# Fitting a minibinder to a UbiD family decarboxylase

A phenylalanine on a beta strand marked this site, its aromatic ring surrounded by a mix of greasy, polar and charged neighbours. It belonged to our target, a UbiD family decarboxylase from a Synergistaceae bacterium, of which this sequence may be a single domain.

Target: MDLKDIKTKRLSDIEKKIFFLAWLNEKLKAVGSRALPVLVGGSAVQLYTGGNYMSVDMDIYIDDIMPAVGILEKYGFVKTGRHYFSAEYDLLAEFVSGCIPEKIREIEYKGKTVLISSPEEMIIDRLNAAKWRNIPKDLEWARVILSLKTELDMDYLYKRAKEEDIVDYLEMALRKNAEIAGSYPDIELG

The starting design was a helical minibinder of 65 residues: MSEELRRLIREFERLLSSNRRPDFELIREMVALWQEIERAAEEDPGAAEAVEALEEQFEAFLRRR

Predicted complex (target, then binder):
């Protein structure tokens, strides 16, 4: 894969991020790294909300960041605090290594596998933000993700919601989702 | 702390206080200015605390919705 394709193919913001992850995975393999980058945080929410959740940066889980940093520096990314920025491609990446995603979803992009934190994990993440960080709009984003046509593991959601003490928020999201689901716009994955 | 570094920090703080959502045009400007700040701070041992505080603000700005 060639990073220049981001510009020549005029990729949308979320497709650019997916392309970048596929590209990074290819480069990691080429240097003998076994690390598998996983999209987490706001950009994963952006994907599951069809791009309606806006995120400028990318949080990427990787258990060994050094090969990834080396690749990004070789391709003109500059370190800016905890982020790596490409002015050429308008990509802003942060690597995280201490928080392992418990549930990961695979998607296929141009014959390559890209790893993304699951919609269940992103629902839990948004409900935590709504309840514990007092960001009420994130309850609405959890509702949007809950409205996806993809099958969700409800037993997993309740287990995690119990662990995070957010079952009350999960039930609020589910009740309102049931009333509004028929009036929401269709949301496409990928 | 040198006068050049103080000027650069004030300009960076002005961009941080804009109340605008970050977009890549603004981020490009801020990263260029940040690189100037880092270079100036290398020659100024008294600047470390101020630069660390500014970096935290920059990180918060980059996460702004």
């Amino acid at each position: 894969m060639d990073l220049k394709d981001i510009k020549t193919k005029r990729l949308s913001d979320i497709e650019k991020k997916i392309f970048f992850l596929a590209w990074l995975n290819e480069k990691l393999k080429a240097v003998g790294s076994r690390a598998l980058p996983v999209l987490v945080g706001g950009s994963a929410v952006q994907l599951y909300t069809g791009g309606n959740y806006m995120s400028v940066d990318m949080d990427i889980y990787i258990d060994d960041i050094m090969p990834a940093v080396g690749i990004l520096e070789k391709y003109g990314f500059v370190k800016t605090g905890r982020h790596y920025f490409s002015a050429e491609y308008d990509l802003l990446a942060e690597f995280v290594s201490g928080c392992i995603p418990e549930k990961i979803r695979e998607i296929e992009y141009k014959g390559k596998t890209v790893l993304i934190s699951s919609p269940e994990e992103m629902i839990i993440d948004r409900l935590n933000a709504a309840k514990w960080r007092n960001i009420p709009k994130d309850l609405e984003w959890a509702r949007v993700i809950l409205s996806l046509k993809t099958e969700l593991d409800m037993d997993y959601l309740y287990k995690r919601a119990k662990e995070e003490d957010i079952v009350d928020y999960l039930e609020m999201a589910l009740r309102k989702n049931a009333e509004i689901a028929g009036s929401y716009p269709d949301i496409e994955l990928g | 702390m040198s006068e050049e570094l103080r000027r650069l920090i004030r300009e960076f703080e002005r961009l941080l206080s804009s109340n605008r959502r970050p977009d890549f045009e603004l981020i490009r400007e801020m990263v260029a200015l940040w690189q100037e700040i880092e270079r100036a701070a290398e020659e100024d041992p008294g600047a470390a605390e101020a630069v660390e505080a500014l970096e935290e603000q920059f990180e918060a700005f980059l996460r702004r919705r």

Every structure and effect here came from computational prediction, and none was confirmed by experiment.

At the start, the binder's second helix laid Phe24, Ile27, Arg28 and Val31 against that ring, the target's Phe85. Its third helix ran past the target's Thr80, Gly81, Arg82 and His83. Each variant was built on the incumbent, the best design up to that point, and compared with it.

## 1. P22F, F24L, R28V and R65L

The first variant combined P22F, F24L, R28V and R65L, and it underperformed badly in silico. No reliable binding mode emerged, so we had only the old contacts to reason from. The binder's Phe24 had rested on the target's Val56, Phe85 and Asp90, while its Arg28 formed a salt bridge with Asp90. Leucine offers a smaller surface and valine has no charge, which may have cost both anchors, though the other replacements could also have contributed.

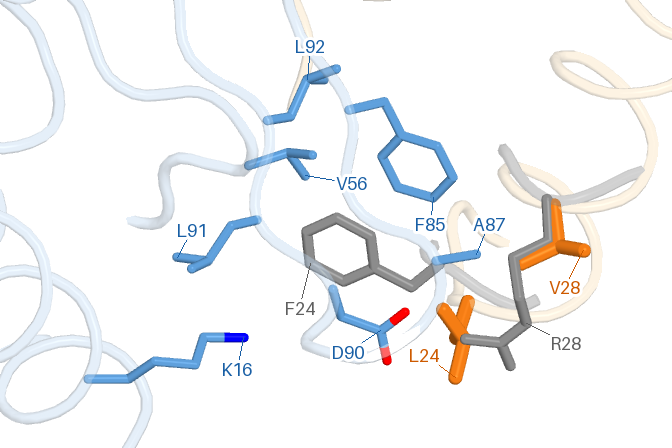
F24L and R28V near the target's Val56, Phe85 and Asp90, with the variant laid onto the earlier pose; old side chains are gray, new ones orange and target residues blue. In every panel, a dashed line is a polar contact in that particular model; only those that persist from model to model count as bonds in the text.

## 2. R65I

With R65I alone, the variant ran about level with the incumbent. The binder's terminal Arg65 had lain against the target's Tyr53 and hydrogen-bonded to it, whereas isoleucine settled on the target's Val56. Trading a polar contact for a greasy one seemed an even exchange at this loose end, and the starting design stayed.

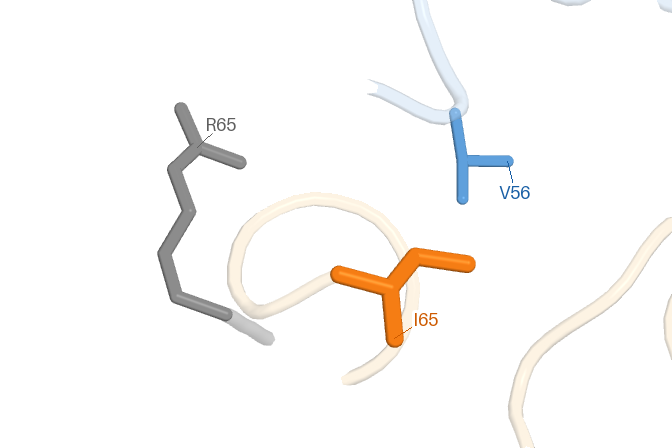
R65I beside the target's Val56, with the old binder laid onto the new pose.

## 3. E55H

E55H, in the third helix, underperformed by a wide margin in silico. The binder's Glu55 had touched the target's Gly81, and histidine kept that contact while adding a hydrogen bond to the glycine backbone. Those contacts did not explain the drop. One possibility was the removal of negative charge near the target's Lys79 and Arg82.

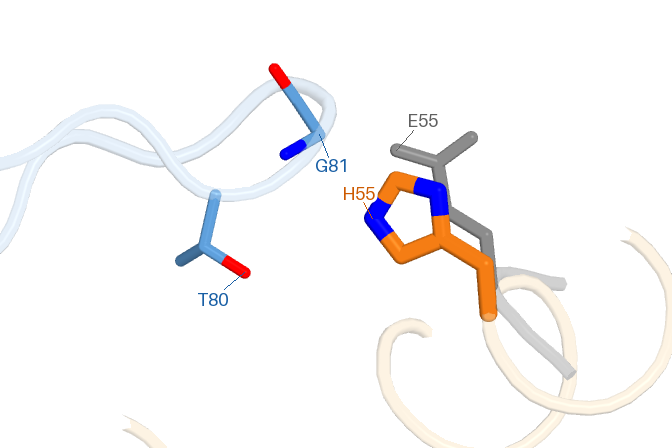
E55H next to the target's Thr80 and Gly81.

## 4. L62A

Trimming the third helix with L62A gave a variant that underperformed the incumbent. The binder's Leu62 had leaned on the target's His83 and Leu92, which alanine's methyl group could only graze. New contacts appeared elsewhere, but they apparently did not make up for the lost hydrophobic bulk.

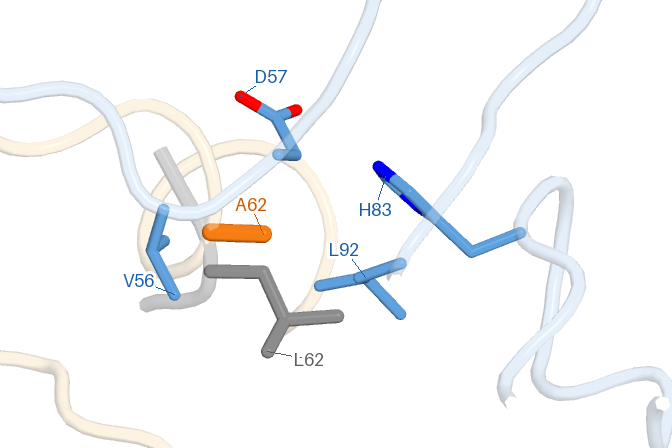
L62A facing the target's Val56, Asp57, His83 and Leu92.

## 5. V31S

V31S, in the second helix, outperformed the starting design by a large margin in silico. The binder's Val31 had sat against the target's Thr80 and Phe85. Serine kept both contacts and added a hydrogen bond to Thr80, something valine's side chain cannot do.

Nearby, the binder's Ile27 reached the target's Leu92, and its Trp34 met Thr80 and Gly81, although Glu59 and Arg63 on the third helix gave up some polar contacts. A small hydroxyl side chain probably suited the threonine and let the helix seat better. This variant became the incumbent.

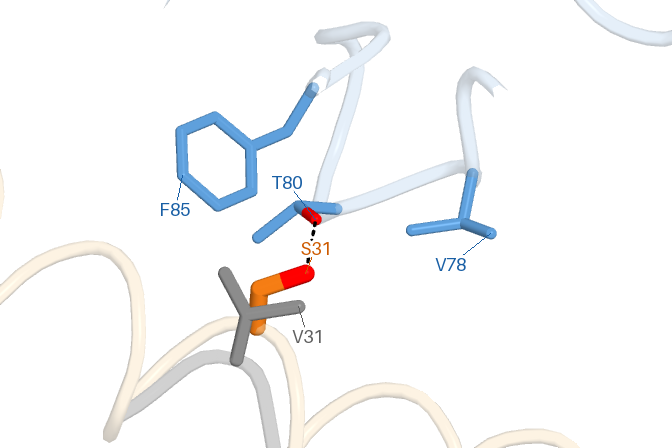
V31S among the target's Val78, Thr80 and Phe85.

## 6. F24H, I27L, E55D and L62P

Together, F24H, I27L, E55D and L62P underperformed severely, leaving no trustworthy model of the complex. The binder's Phe24, Ile27 and Leu62 had all supplied hydrophobic contacts, and its Glu55 had by then paired with the target's Lys79. Histidine made the first position more polar, and proline may have disrupted the third helix, but the blame could not be divided.

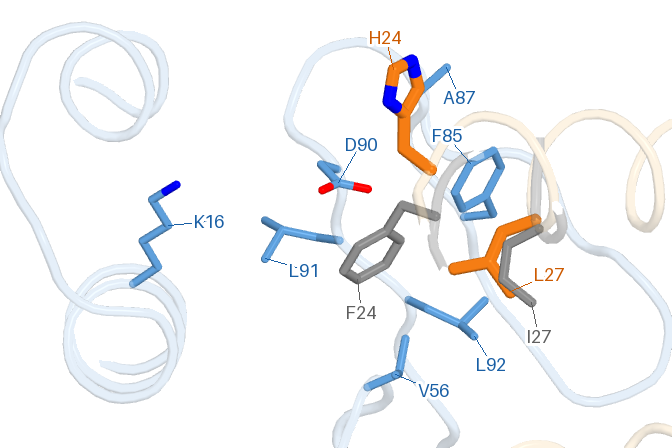
F24H and I27L near the target's Val56, Phe85, Asp90 and Leu92.

## 7. Q35L and R65V

The pair Q35L and R65V underperformed in silico. The binder's Gln35 had touched the target's Val78 and hydrogen-bonded to the backbone of Lys79; leucine retained only the Val78 contact. Salt bridges from the binder's Glu38 and Glu55 to Lys79 also disappeared. Its Val65 found the target's Met54, where Arg65 had merely brushed Lys137. The polar losses around Lys79 were a plausible cause, though neither replacement was tested alone.

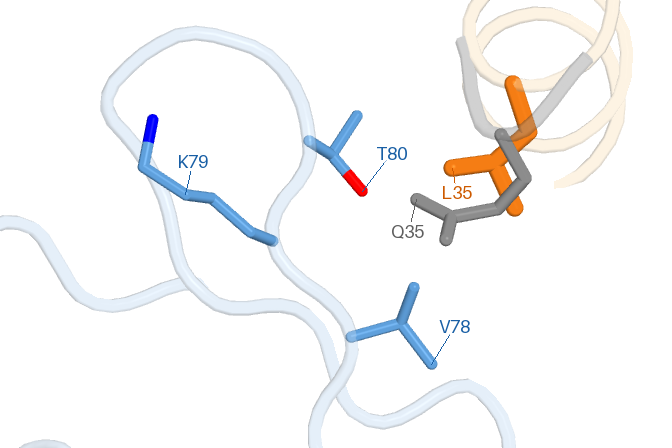
Q35L alongside the target's Val78, Lys79 and Thr80.

## 8. E59D and R65Q

E59D with R65Q outperformed the incumbent in silico and took its place. The binder's Glu59 had rested against the target's Arg82, and the shorter aspartate formed a salt bridge with it, while still lying near the like-charged Glu94. The binder's Gln65 made no lasting contact, but it removed a positive charge from beside the target's Lys137. Either change could have helped, and both were carried forward.

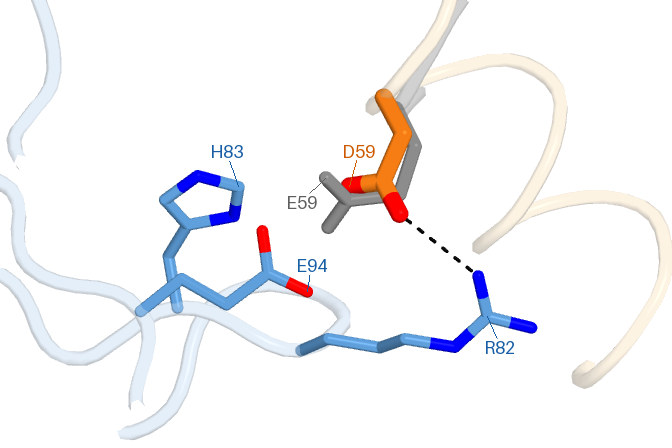
E59D with the target's Arg82, His83 and Glu94.

## 9. F24N, I27F, W34N and E52Y

A variant carrying F24N, I27F, W34N and E52Y fell far short of the incumbent, with no dependable placement on the target. Small polar asparagines replaced the binder's Phe24 and Trp34, the latter having covered the target's Thr80 and Gly81. A bulky ring also replaced its Ile27 against the target's Phe85 and Leu92. Lost surface and crowding were both possible explanations.

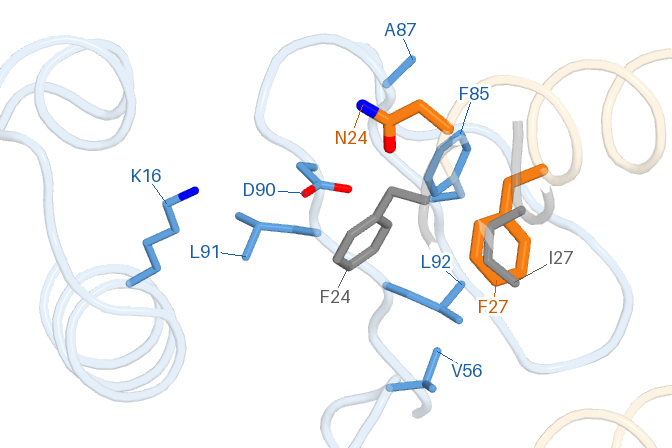
F24N and I27F near the target's Val56, Phe85, Asp90 and Leu92.

## 10. I27E, R28Y, W34N and F58Y

I27E, R28Y, W34N and F58Y also underperformed heavily in silico, and the binding mode was uncertain. The binder's Ile27 became an acid where it had faced the target's hydrophobic Phe85 and Leu92, and position 28 lost the charge that had paired with the target's Asp90. Both binder rings touching Thr80 changed too. Any of these might have unsettled the interface.

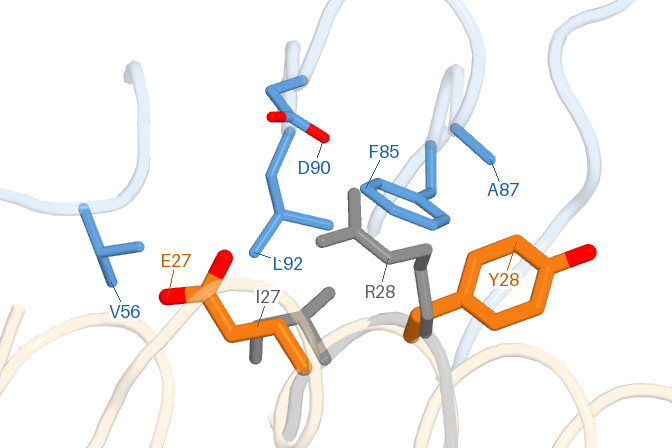
R28Y and I27E near the target's Phe85, Asp90 and Leu92, with the variant laid onto the earlier pose.

## 11. S31V and E56D

Restoring valine through S31V, along with E56D, produced a variant that underperformed. The binder's Val31 still touched the target's Thr80 and Phe85, but the hydrogen bond was gone, as was the contact between its Ile27 and the target's Leu92. The binder's Asp56 kept the salt bridge to Arg82 while losing glutamate's snug fit against it. Despite that second change, the result agreed with the benefit seen for serine alone.

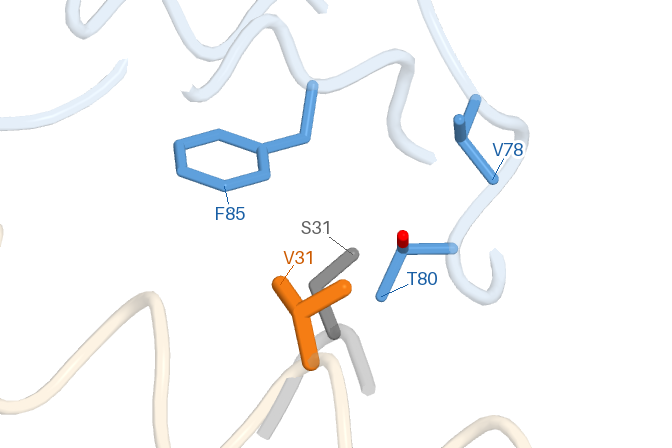
S31V among the target's Val78, Thr80 and Phe85.

## 12. F24Y, R28L, E55A and Q65M

In silico, the combination of F24Y, R28L, E55A and Q65M greatly underperformed and yielded no credible pose. It removed the binder's Arg28, partner to the target's Asp90, and its Glu55, partner to the target's Lys79 and Arg82. Losing charge pairs on both helices may have been enough, so this said little about tyrosine at position 24.

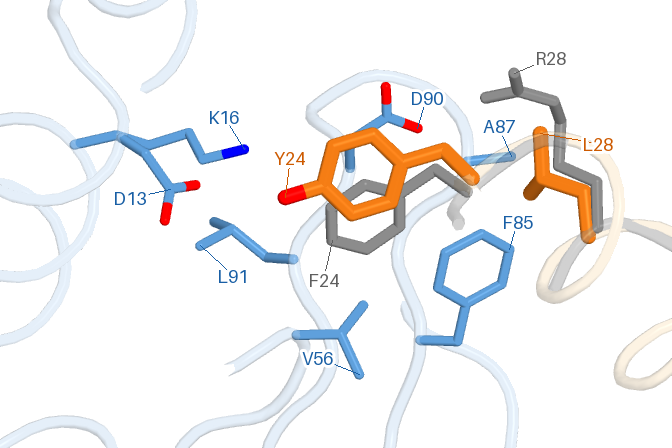
F24Y and R28L near the target's Val56, Phe85 and Asp90, with the variant laid onto the earlier pose.

## 13. D59I

The single replacement D59I underperformed drastically, and the complex could no longer be modelled with confidence. The binder's Asp59 had paired with the target's Arg82. Isoleucine would have relieved any repulsion from the target's Glu94, but it offered the arginine no counter-charge. Since both glutamate and aspartate had supported a pose, an acid seemed important here.

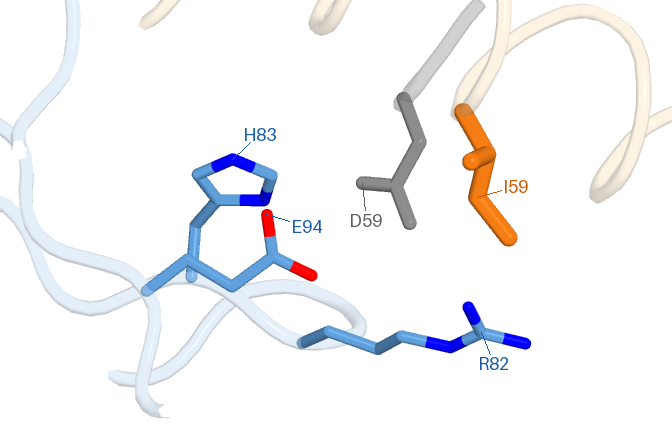
D59I near the target's Arg82, His83 and Glu94.

## 14. R20P, D23T, M30Q and E38D

With R20P, D23T, M30Q and E38D, the variant outperformed the incumbent in silico and succeeded it. Binder positions 20 and 23, in a loop, had no stable target contact before or after, and Gln30 lost methionine's faint touch on the target's Thr80. The binder's Asp38 gave up glutamate's salt bridge to Lys79, and its Gln35 and Glu55 also lost their bonds to that residue.

Meanwhile the binder's Pro22, Ile27 and Leu62 all closed onto the target's Val56. The gain may therefore have been indirect, perhaps through a reshaped loop, and no one replacement could be credited.

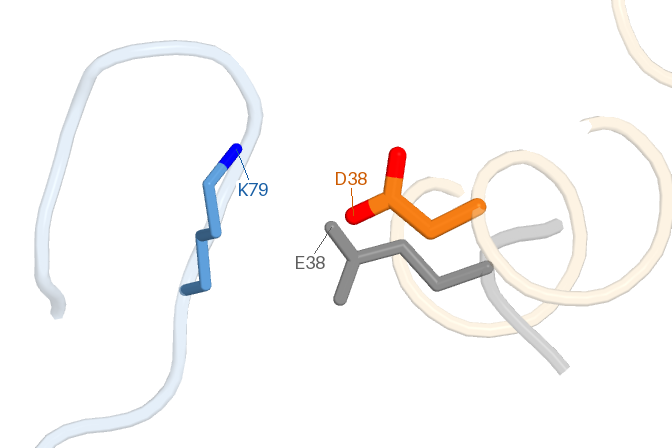
E38D beside the target's Lys79.

## 15. D38P

D38P underperformed the incumbent in silico. The binder's Asp38 had only skimmed the target's Lys79, and proline made no persistent contact. The binder's Gln35 regained its hydrogen bond to the Lys79 backbone, but its Leu62 left the target's Val56. Proline lacks the backbone hydrogen that holds a helix together, so distortion of the second helix was a reasonable inference.

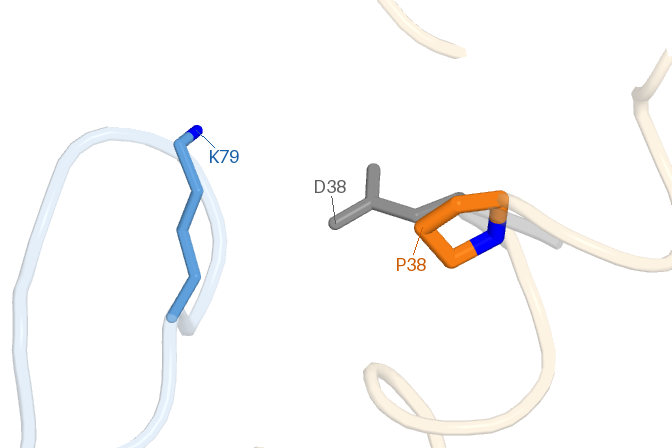
D38P beside the target's Lys79.

## What this target asked of a binder

The best design was variant 14, which far outperformed the start in silico and had a confidently predicted interface. It carried R20P, D23T, M30Q, V31S, E38D, E59D and R65Q.

Final sequence: MSEELRRLIREFERLLSSNPRPTFELIREQSALWQEIDRAAEEDPGAAEAVEALEEQFDAFLRRQ

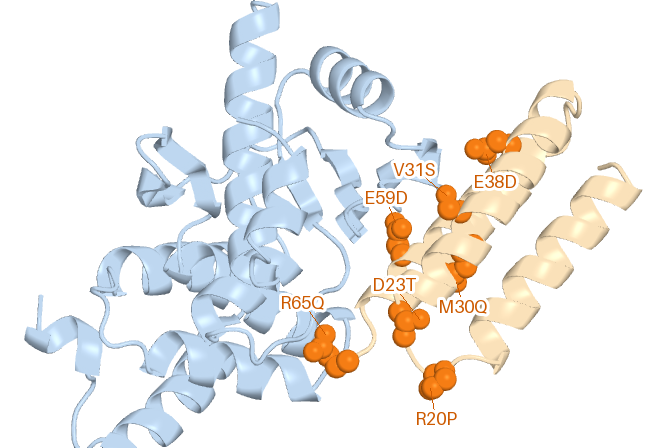
The whole final complex, with the target in pale blue, the binder in pale orange and side chains that differ from the start as orange spheres.

The predictions favored hydrophobic cover for the target's Val56, Phe85 and Leu92, supplied by the binder's Phe24, Ile27 and Leu62. Around the target's Thr80, they favored a small hydrogen-bonding serine at binder position 31, flanked by Trp34 and Phe58. They also favored complementary charge, with the binder's Arg28 facing Asp90 and its acids at 55, 56 and 59 gathered around Arg82.

The evidence was most direct for positions 31, 55, 59 and 62, since Phe24, Ile27, Arg28, Trp34 and Phe58 were only ever changed in groups. Position 65 looked more tolerant. The changes to avoid, by these predictions, were shrinking Leu62, returning to valine at 31, putting proline inside a contacting helix and removing the acids at 55 or 59.